Mutating a nanobody against a fungal histone H1

The target was histone H1 from Agaricomycetidae, a linker histone of the kind that binds DNA between nucleosomes. The site lay mainly on two helices and the loop following the first of them.

Target sequence: MTAPKKNSATTSKAKTTSGKSHAASHPSWIDMIKECIASHPDDARTGVSRPAIKKFVESKYKIDVNASTNSQLNRAITSGSEKKIFVLPKGPSGKVKLAPKVSHDAAKEVSR

Starting nanobody (VHH), 122 residues: QVQLVESGGGLVQPGGSLRLSCAASGFTYSLLSMGWYRQAPGKQRELVARFNVIGIIKYADSVKGRFTISGDNAKNTVYLQMNSLKPEDTAVYYCNAIFWVSTPNYPYENYWGQGTQVTVSS

Backbone model:
Amino acid sequence: MTAPKKNSATTSKAKTTSGKSHAASHPSWIDMIKECIASHPDDARTGVSRPAIKKFVESKYKIDVNASTNSQLNRAITSGSEKKIFVLPKGPSGKVKLAPKVSHDAAKEVSR
Amino acid sequence: QVQLVESGGGLVQPGGSLRLSCAASGFTYSLLSMGWYRQAPGKQRELVARFNVIGIIKYADSVKGRFTISGDNAKNTVYLQMNSLKPEDTAVYYCNAIFWVSTPNYPYENYWGQGTQVTVSS
């Protein structure tokens, strides 16, 4: 079957908004930061930098880096740190790493 | 569901070459990183080489210049070309893959192959 949709409106570009990047099309900022850290296992001990996180979301999720997204990133880092999801070993402006894994896996290390 | 299928290990003389392959299947998840680790008897498992989804590659210092990792993220396959092999490279080599799994508890999963023995002996 031919797909009738098409291309008519091509042109333009315009579509800058077609996807206004619907928030539904990417995970939360906390989850994107987790994903970035997980994809840099060599940096797991020292953490990943904010520029590395921005490059990751820009590359994978096509999110433009601007003042608004910088604010969202910083808020997510702060919120994730307060929730003990992230650790910033060198302080609030430093690199971001995942907090130590909570051991509520069935294997529990705290069984005693 | 995810399976890592390794091949290419074996016995070789010092100075020889081997090429390891690892294919991940079961694409329910997005690949974040693939690579190779090794473990010699009595030692801890150590990184040999790995790459990630945005193209960053890392090698252990002891293999730089001799080993080359390559791969195709679209095919979830990684290769390790090992040249100028030395007895100290003798180890079990493990393929590792990290996938993003959108679950609340464990947003990523770490998978290991069964290991393939590489023995370099004169």

Numbering runs sequentially along each chain and follows no antibody scheme. All structures and all changes in binding were computed, and none was checked by experiment.

In the starting design, the binder's CDR1 and CDR3 lay against target K34, E35 and A38 on the first helix. CDR2 reached target S39, P41 and D42, as well as F56 and S59 on the second helix. Each variant was built on the running best and compared with it, and every mutation was in the binder.

Variant 1 combined S33G, I54M and Y108L. S33 had grazed target P41, I54 had rested on target F56 and S59, and Y108 on target A38 and L98. The variant was predicted to bind more weakly, and the starting design stayed. No reliable pose emerged, so the cost could not be traced to any one mutation.

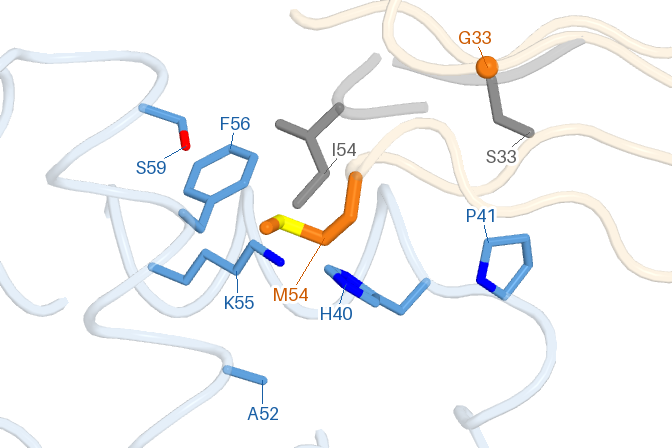
I54M and S33G laid onto the earlier pose near target P41, F56 and S59, with old side chains in gray, new ones in orange and target residues in blue. Dashes in these pictures mark polar contacts in a single prediction; some don't hold up in repeat predictions, and the text doesn't count them.

Variant 2 carried K58R in CDR2 and P107D in CDR3. The lysine had lain against target D42 and the proline against target K34. Predicted affinity rose sharply, and this became the running best. In a shifted pose, R58 formed a salt bridge with target D43, while D107 only brushed target K101. Binder Y106 gained contact with target D31 and a backbone hydrogen bond to target K34. Arginine's broad, charged tip probably suited the acidic loop, though the gain belonged to the pair.

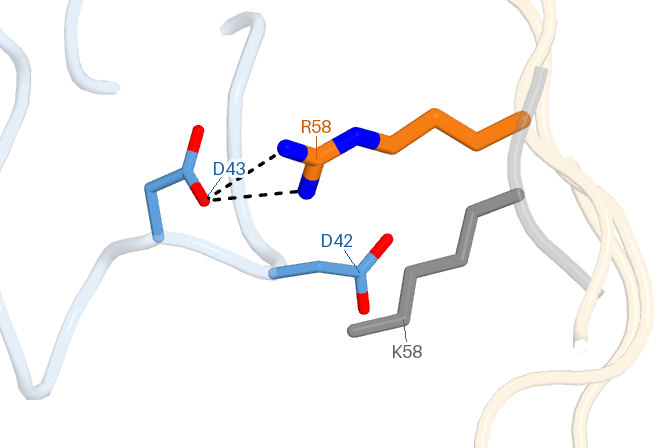
K58R beside target D42 and D43.

Variant 3 made V53I and Y111F. V53 had sat against target F56, and Y111 had no steady contact. The mutations were expected to reduce affinity greatly and were dropped. The complex could not be placed with confidence. Isoleucine's extra carbon may have fitted poorly beside the target's ring, but the tyrosine hydroxyl was lost at the same time.

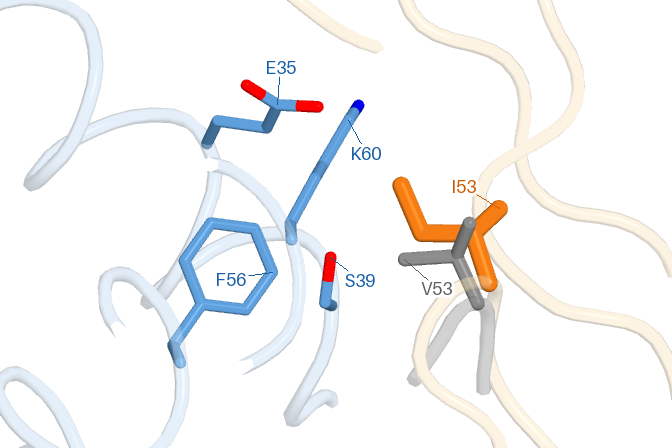
V53I with target E35, S39, F56 and K60.

Variant 4 paired I98V with N110M, both in CDR3. I98 had touched target P41, while N110 had no regular partner. This variant was predicted to bind more tightly and took over as the running best. V98 met both target A38 and P41, and M110 grazed that proline. Binder S33 also settled against it, while binder L32 left target S39. The shorter valine may have let this small nonpolar patch sit closer.

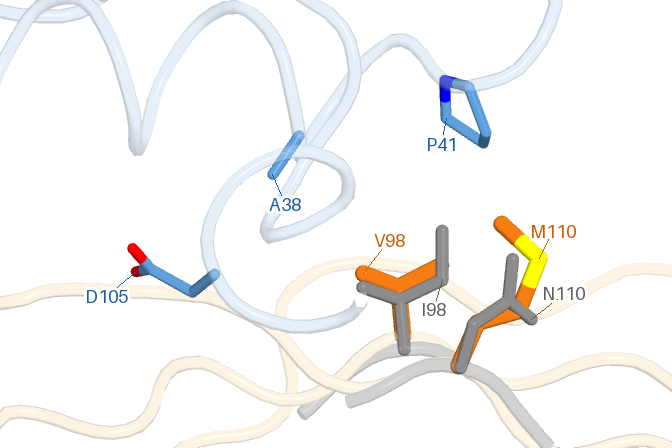
I98V and N110M with target A38, P41 and D105.

Variant 5 introduced R58A, Y106N and Y108M. R58 had held the salt bridge to target D43. Y106 had contacted target P27, D31 and K34, and Y108 target A38, L98 and K101. Predicted affinity fell steeply, and the variant was set aside. There was no dependable pose to inspect, but removing a charge pair and two aromatic rings together plausibly took away too much of the interface.

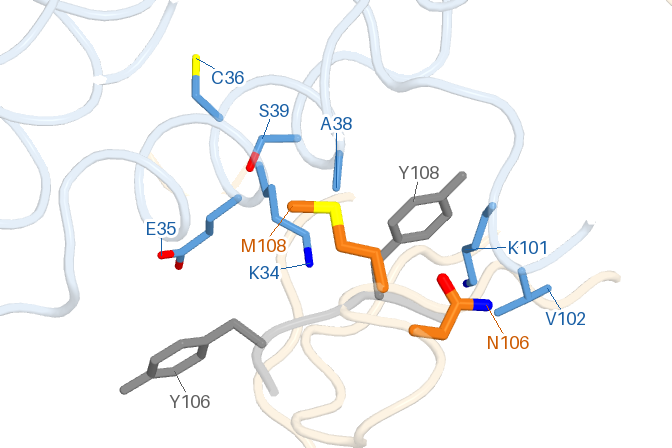
Y108M and Y106N laid onto the earlier pose near target K34, A38 and K101.

Variant 6 changed CDR2 with N52Q and I54L. N52 had hydrogen-bonded to the backbone of target S39, and I54 had lain on target F56 and S59. The pair was predicted to weaken binding greatly and was not kept. The pose was uncertain. Both substitutions preserved chemical character while altering length or branching, which suggested that shape mattered in this loop.

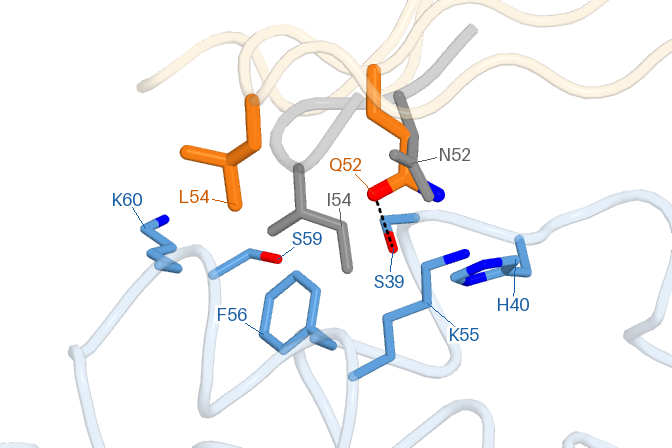
I54L and N52Q near target S39, H40, F56 and S59.

Variant 7 brought together L32Y, S33I and Y106N. L32 had leaned on target E35 and A38, S33 on target P41, and Y106 on target P27, D31 and K34. It was predicted to bind far more weakly, leaving the running best unchanged. No convincing pose was found. Two larger CDR1 residues may have crowded the target, although Y106N could also have contributed.

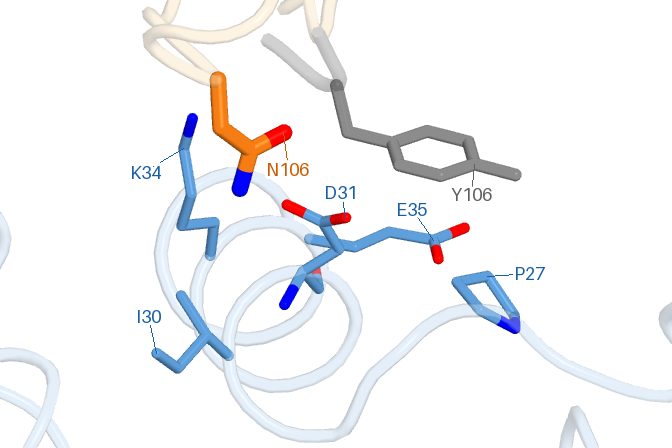
Y106N laid onto the earlier pose near target P27, D31 and K34.

Variant 8 comprised R50N, I56V and Y106L. R50 had lain along target H40 to D42, with a salt bridge to D42. I56 had skimmed target H40 and K55, and Y106 had contacted target P27, D31 and K34. Predicted affinity was about the same, so the running best stayed. The pose moved, and N50 hydrogen-bonded to target D42. V56 and L106 only grazed target K55 and A106, respectively, and binder L32 regained target S39. The new hydrogen bond may have partly replaced the salt bridge, and the ring at binder position 106 appeared dispensable in this combination.

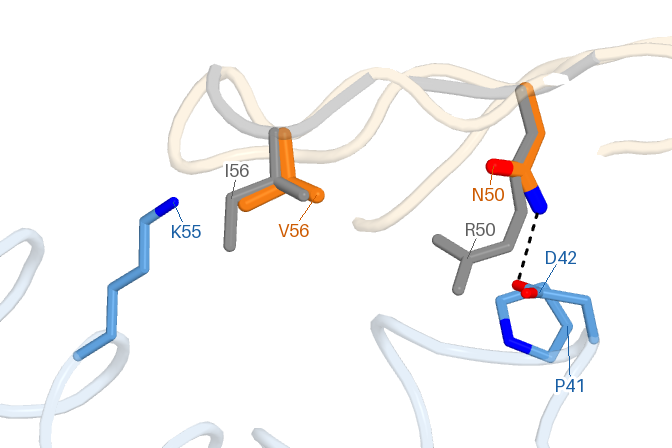
R50N and I56V near target P41, D42 and K55, with the old binder laid onto the new pose.

Variant 9 carried N52Y and W100R. N52 had bonded to the backbone of target S39, and W100 had covered target K34 and E35. A large fall in affinity was predicted, and neither mutation was retained. Without a trustworthy pose, the cause stayed open. Tyrosine may have been too bulky, or arginine a poor substitute for a flat ring lying beside a target lysine.

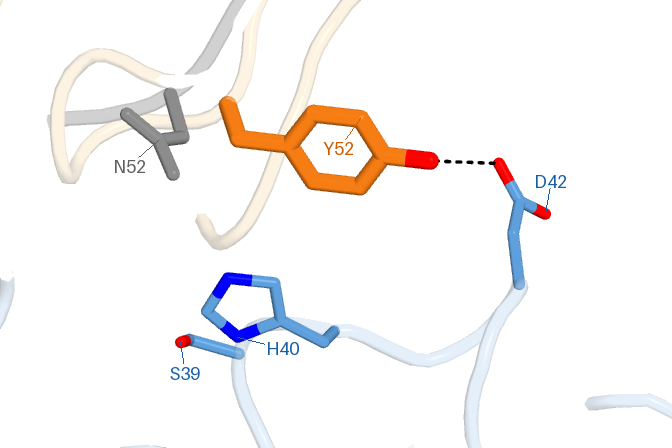
N52Y near target S39, H40 and D42.

Variant 10 made L32K, I56T and Y106F. L32 had touched target E35 and A38, I56 had lightly met target H40 and K55, and Y106 had contacted target P27, D31 and K34. The set was expected to reduce affinity severely and was discarded. It gave no firm pose. One possibility was that a charged lysine sat badly against the target's nonpolar A38.

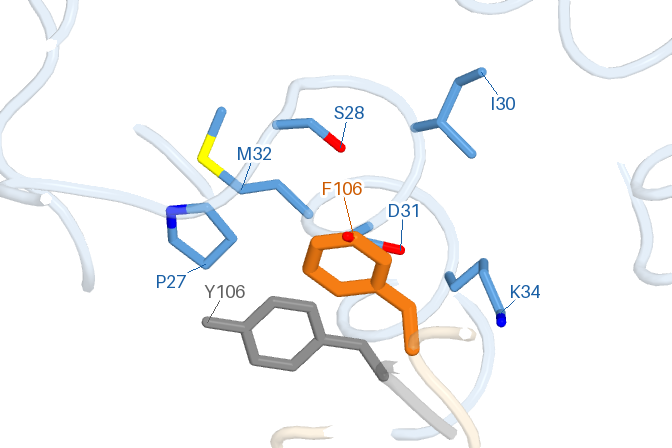
Y106F laid onto the earlier pose near target P27, D31 and K34.

Variant 11 joined I54L to V98Y. I54 had rested on target F56 and S59, and V98 on target A38 and P41. Binding was predicted to be much weaker, and the running best stood. The binder's placement was unresolved. Tyrosine was probably too large for the space valine had filled, though I54L had now appeared in two unfavorable variants.

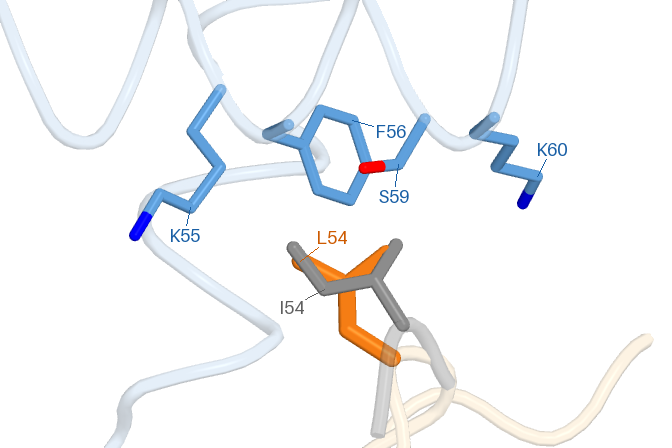
I54L near target K55, F56, S59 and K60.

Variant 12 combined I56E and S102G. I56 had made only glancing contact with target H40 and K55, and S102 had no steady partner. The mutations were expected to enhance affinity, and both entered the running best. E56 formed a salt bridge with target K55 and a hydrogen bond with target H40. G102 stayed clear of the target, and binder S33 lost its contact with target P41. The likeliest explanation was that a carboxylate suited these polar neighbors better than a hydrocarbon, although glycine could have affected the CDR3 loop.

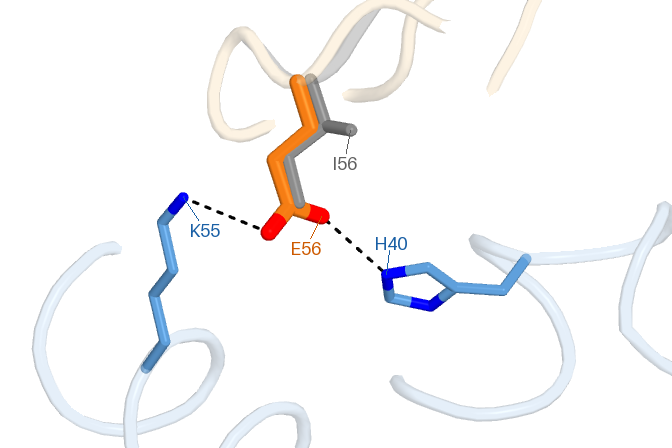
I56E with target H40 and K55.

Variant 13 introduced L32Q, I54M and N105Q. L32 had lain on target E35 and A38, I54 on target K55, F56 and S59, and N105 had brushed target K34. Predicted affinity dropped heavily, and the variant was not adopted. In a shifted pose, Q32 hydrogen-bonded to target E35, M54 kept the same neighbors and Q105 grazed target K101. Binder D107 gained a salt bridge to target K34, but binder V53 left target F56, and binder Y106 lost target D31 and K34. The new polar bonds apparently did not make up for the disturbed packing.

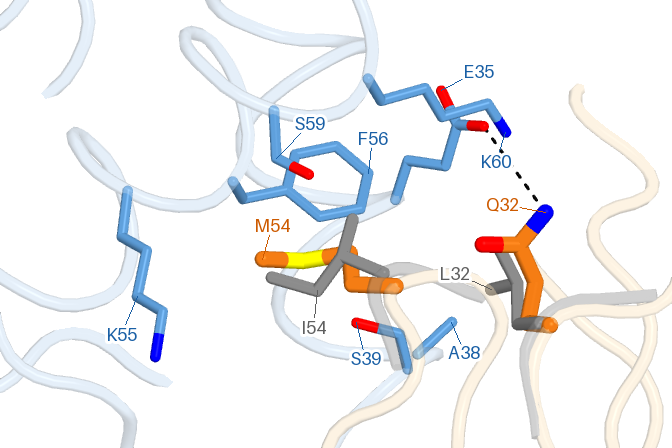
L32Q and I54M near target E35, A38, F56 and S59, with the old binder laid onto the new pose.

Variant 14 carried I57T, Y106R and Y111H. Of the old residues, only Y106 had steady contacts, touching target D31 and bonding through its backbone to target K34. The combination was predicted to strengthen binding and became the running best. R106 formed a salt bridge with target E109, and neighboring binder D107 formed one with target K34. T57 and H111 made no lasting contact. Binder L32 lost target E35, and binder N52 lost its hydrogen bond to target S39. The charge pairs on CDR3 probably outweighed these losses, though Y106R was not tested alone.

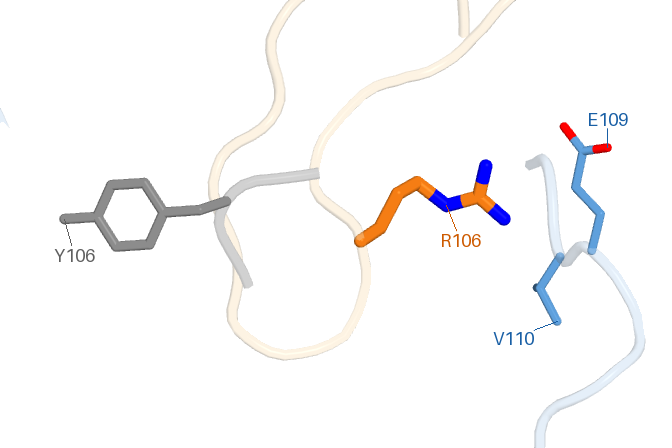
Y106R near target E109 and V110, with the old binder laid onto the new pose.

Variant 15 made R50P, V53I and Y108W. R50 had touched target P41 and paired with target D42, V53 had met target F56, and Y108 had covered target A38 and L98. It was predicted to bind much more weakly and was dropped. The pose shifted, with P50 still beside target P41 and D42 but unable to form a salt bridge. I53 met target K60 instead of F56, while W108 kept the tyrosine's partners. Binder Y37, in the framework, also lost a hydrogen bond to target D42. Leaving that aspartate without these polar partners was a plausible cost.

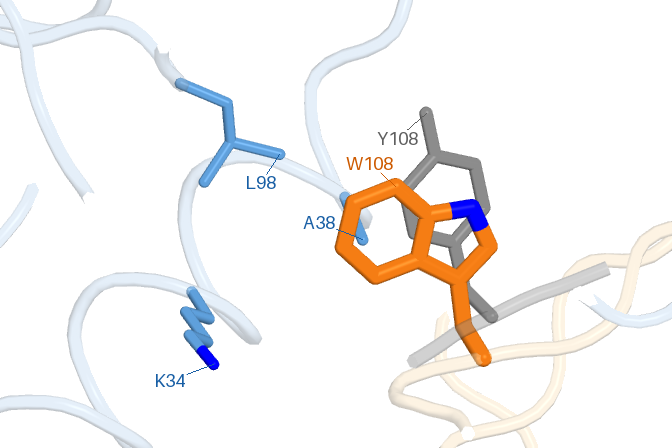
Y108W with target K34, A38 and L98.

Variant 16 paired R50K with R58S. The arginines had formed salt bridges with target D42 and D43, respectively. The mutations were expected to reduce affinity markedly, and the running best held. No pose could be assigned confidently. Serine lacked the charge and reach to pair with target D43, and lysine may not have reproduced arginine's hydrogen-bonding geometry.

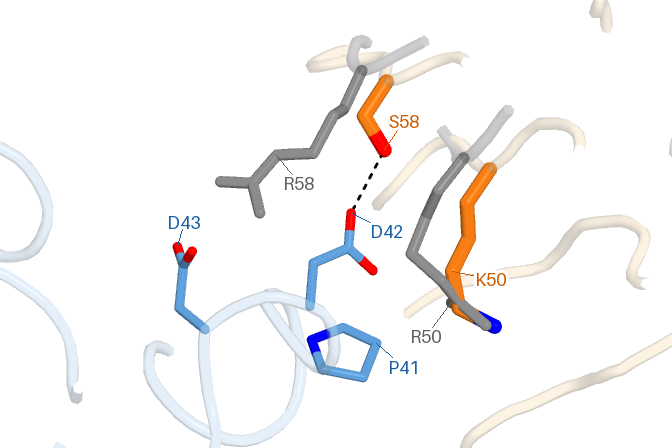
R50K and R58S near target P41, D42 and D43.

Variant 17 combined E56R and R106S. E56 had engaged target H40 and K55, and R106 had paired with target E109. Predicted affinity fell a long way, so both were rejected. R56 formed salt bridges with target D42 and D43 instead, and S106 merely brushed target K101. Extra positive charge at a loop already served by binder R50 and R58 seemed a poor trade for the pairings with target K55 and E109.

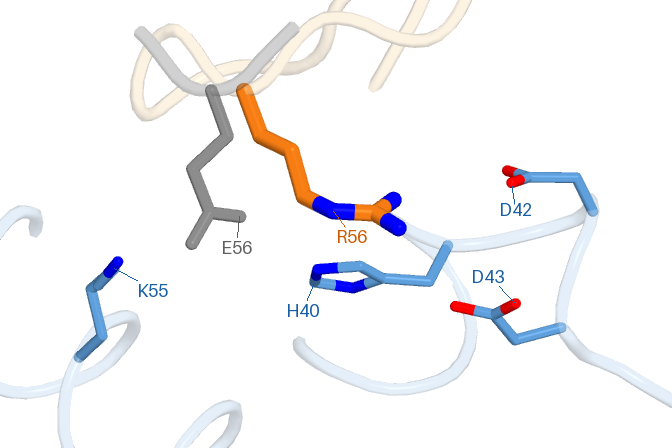
E56R with target H40, D42, D43 and K55.

Variant 18 carried N52L and V98I. N52 by then only skimmed target S39 and H40, while V98 sat on target A38 and P41. This pair was predicted to weaken binding greatly and was not carried forward. L52 pressed against target S39 and H40, and I98 kept only target P41. Binder V53 lost target F56, and binder I54 lost target K55. The added bulk may have eased CDR2 away from the second helix.

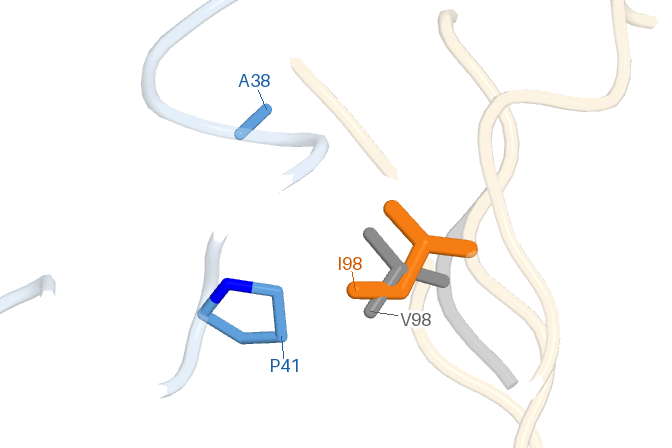
V98I with target A38 and P41.

The best design overall was variant 14, which carried I56E, I57T, K58R, I98V, S102G, Y106R, P107D, N110M and Y111H. It had a confidently modelled interface and was predicted to bind far more tightly than the starting nanobody.

Final sequence: QVQLVESGGGLVQPGGSLRLSCAASGFTYSLLSMGWYRQAPGKQRELVARFNVIGETRYADSVKGRFTISGDNAKNTVYLQMNSLKPEDTAVYYCNAVFWVGTPNRDYEMHWGQGTQVTVSS

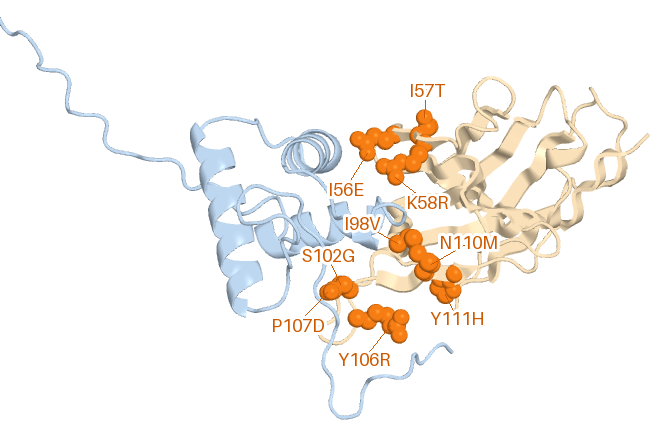
The final complex, with the target in pale blue, the binder in pale orange and side chains that differ from the start as orange spheres.

Taken together, the predictions favored matched charges around snug nonpolar contacts, with the caution that no mutation was tested alone. The target's acidic loop was best served by binder R50 and Y37 at D42 and binder R58 at D43, although asparagine at binder position 50 was tolerated in one combination. Target H40 and K55 favored an acidic residue at binder position 56. On CDR3, the preferred arrangement was arginine at 106 for target E109 and aspartate at 107 for target K34.

For packing, the predictions favored keeping binder L32 on target A38 and S39, a compact V98 on target A38 and P41, and the branched V53 and I54 on target F56. They also favored retaining the aromatic W100 over target K34 and E35, and Y108 over target A38 and L98. The changes to avoid were larger side chains at binder positions 52 and 98, replacements at 32, 53 and 54 even when conservative, and removal or reversal of the charges at 56 and 58, all of which appeared only in variants with lower predicted affinity.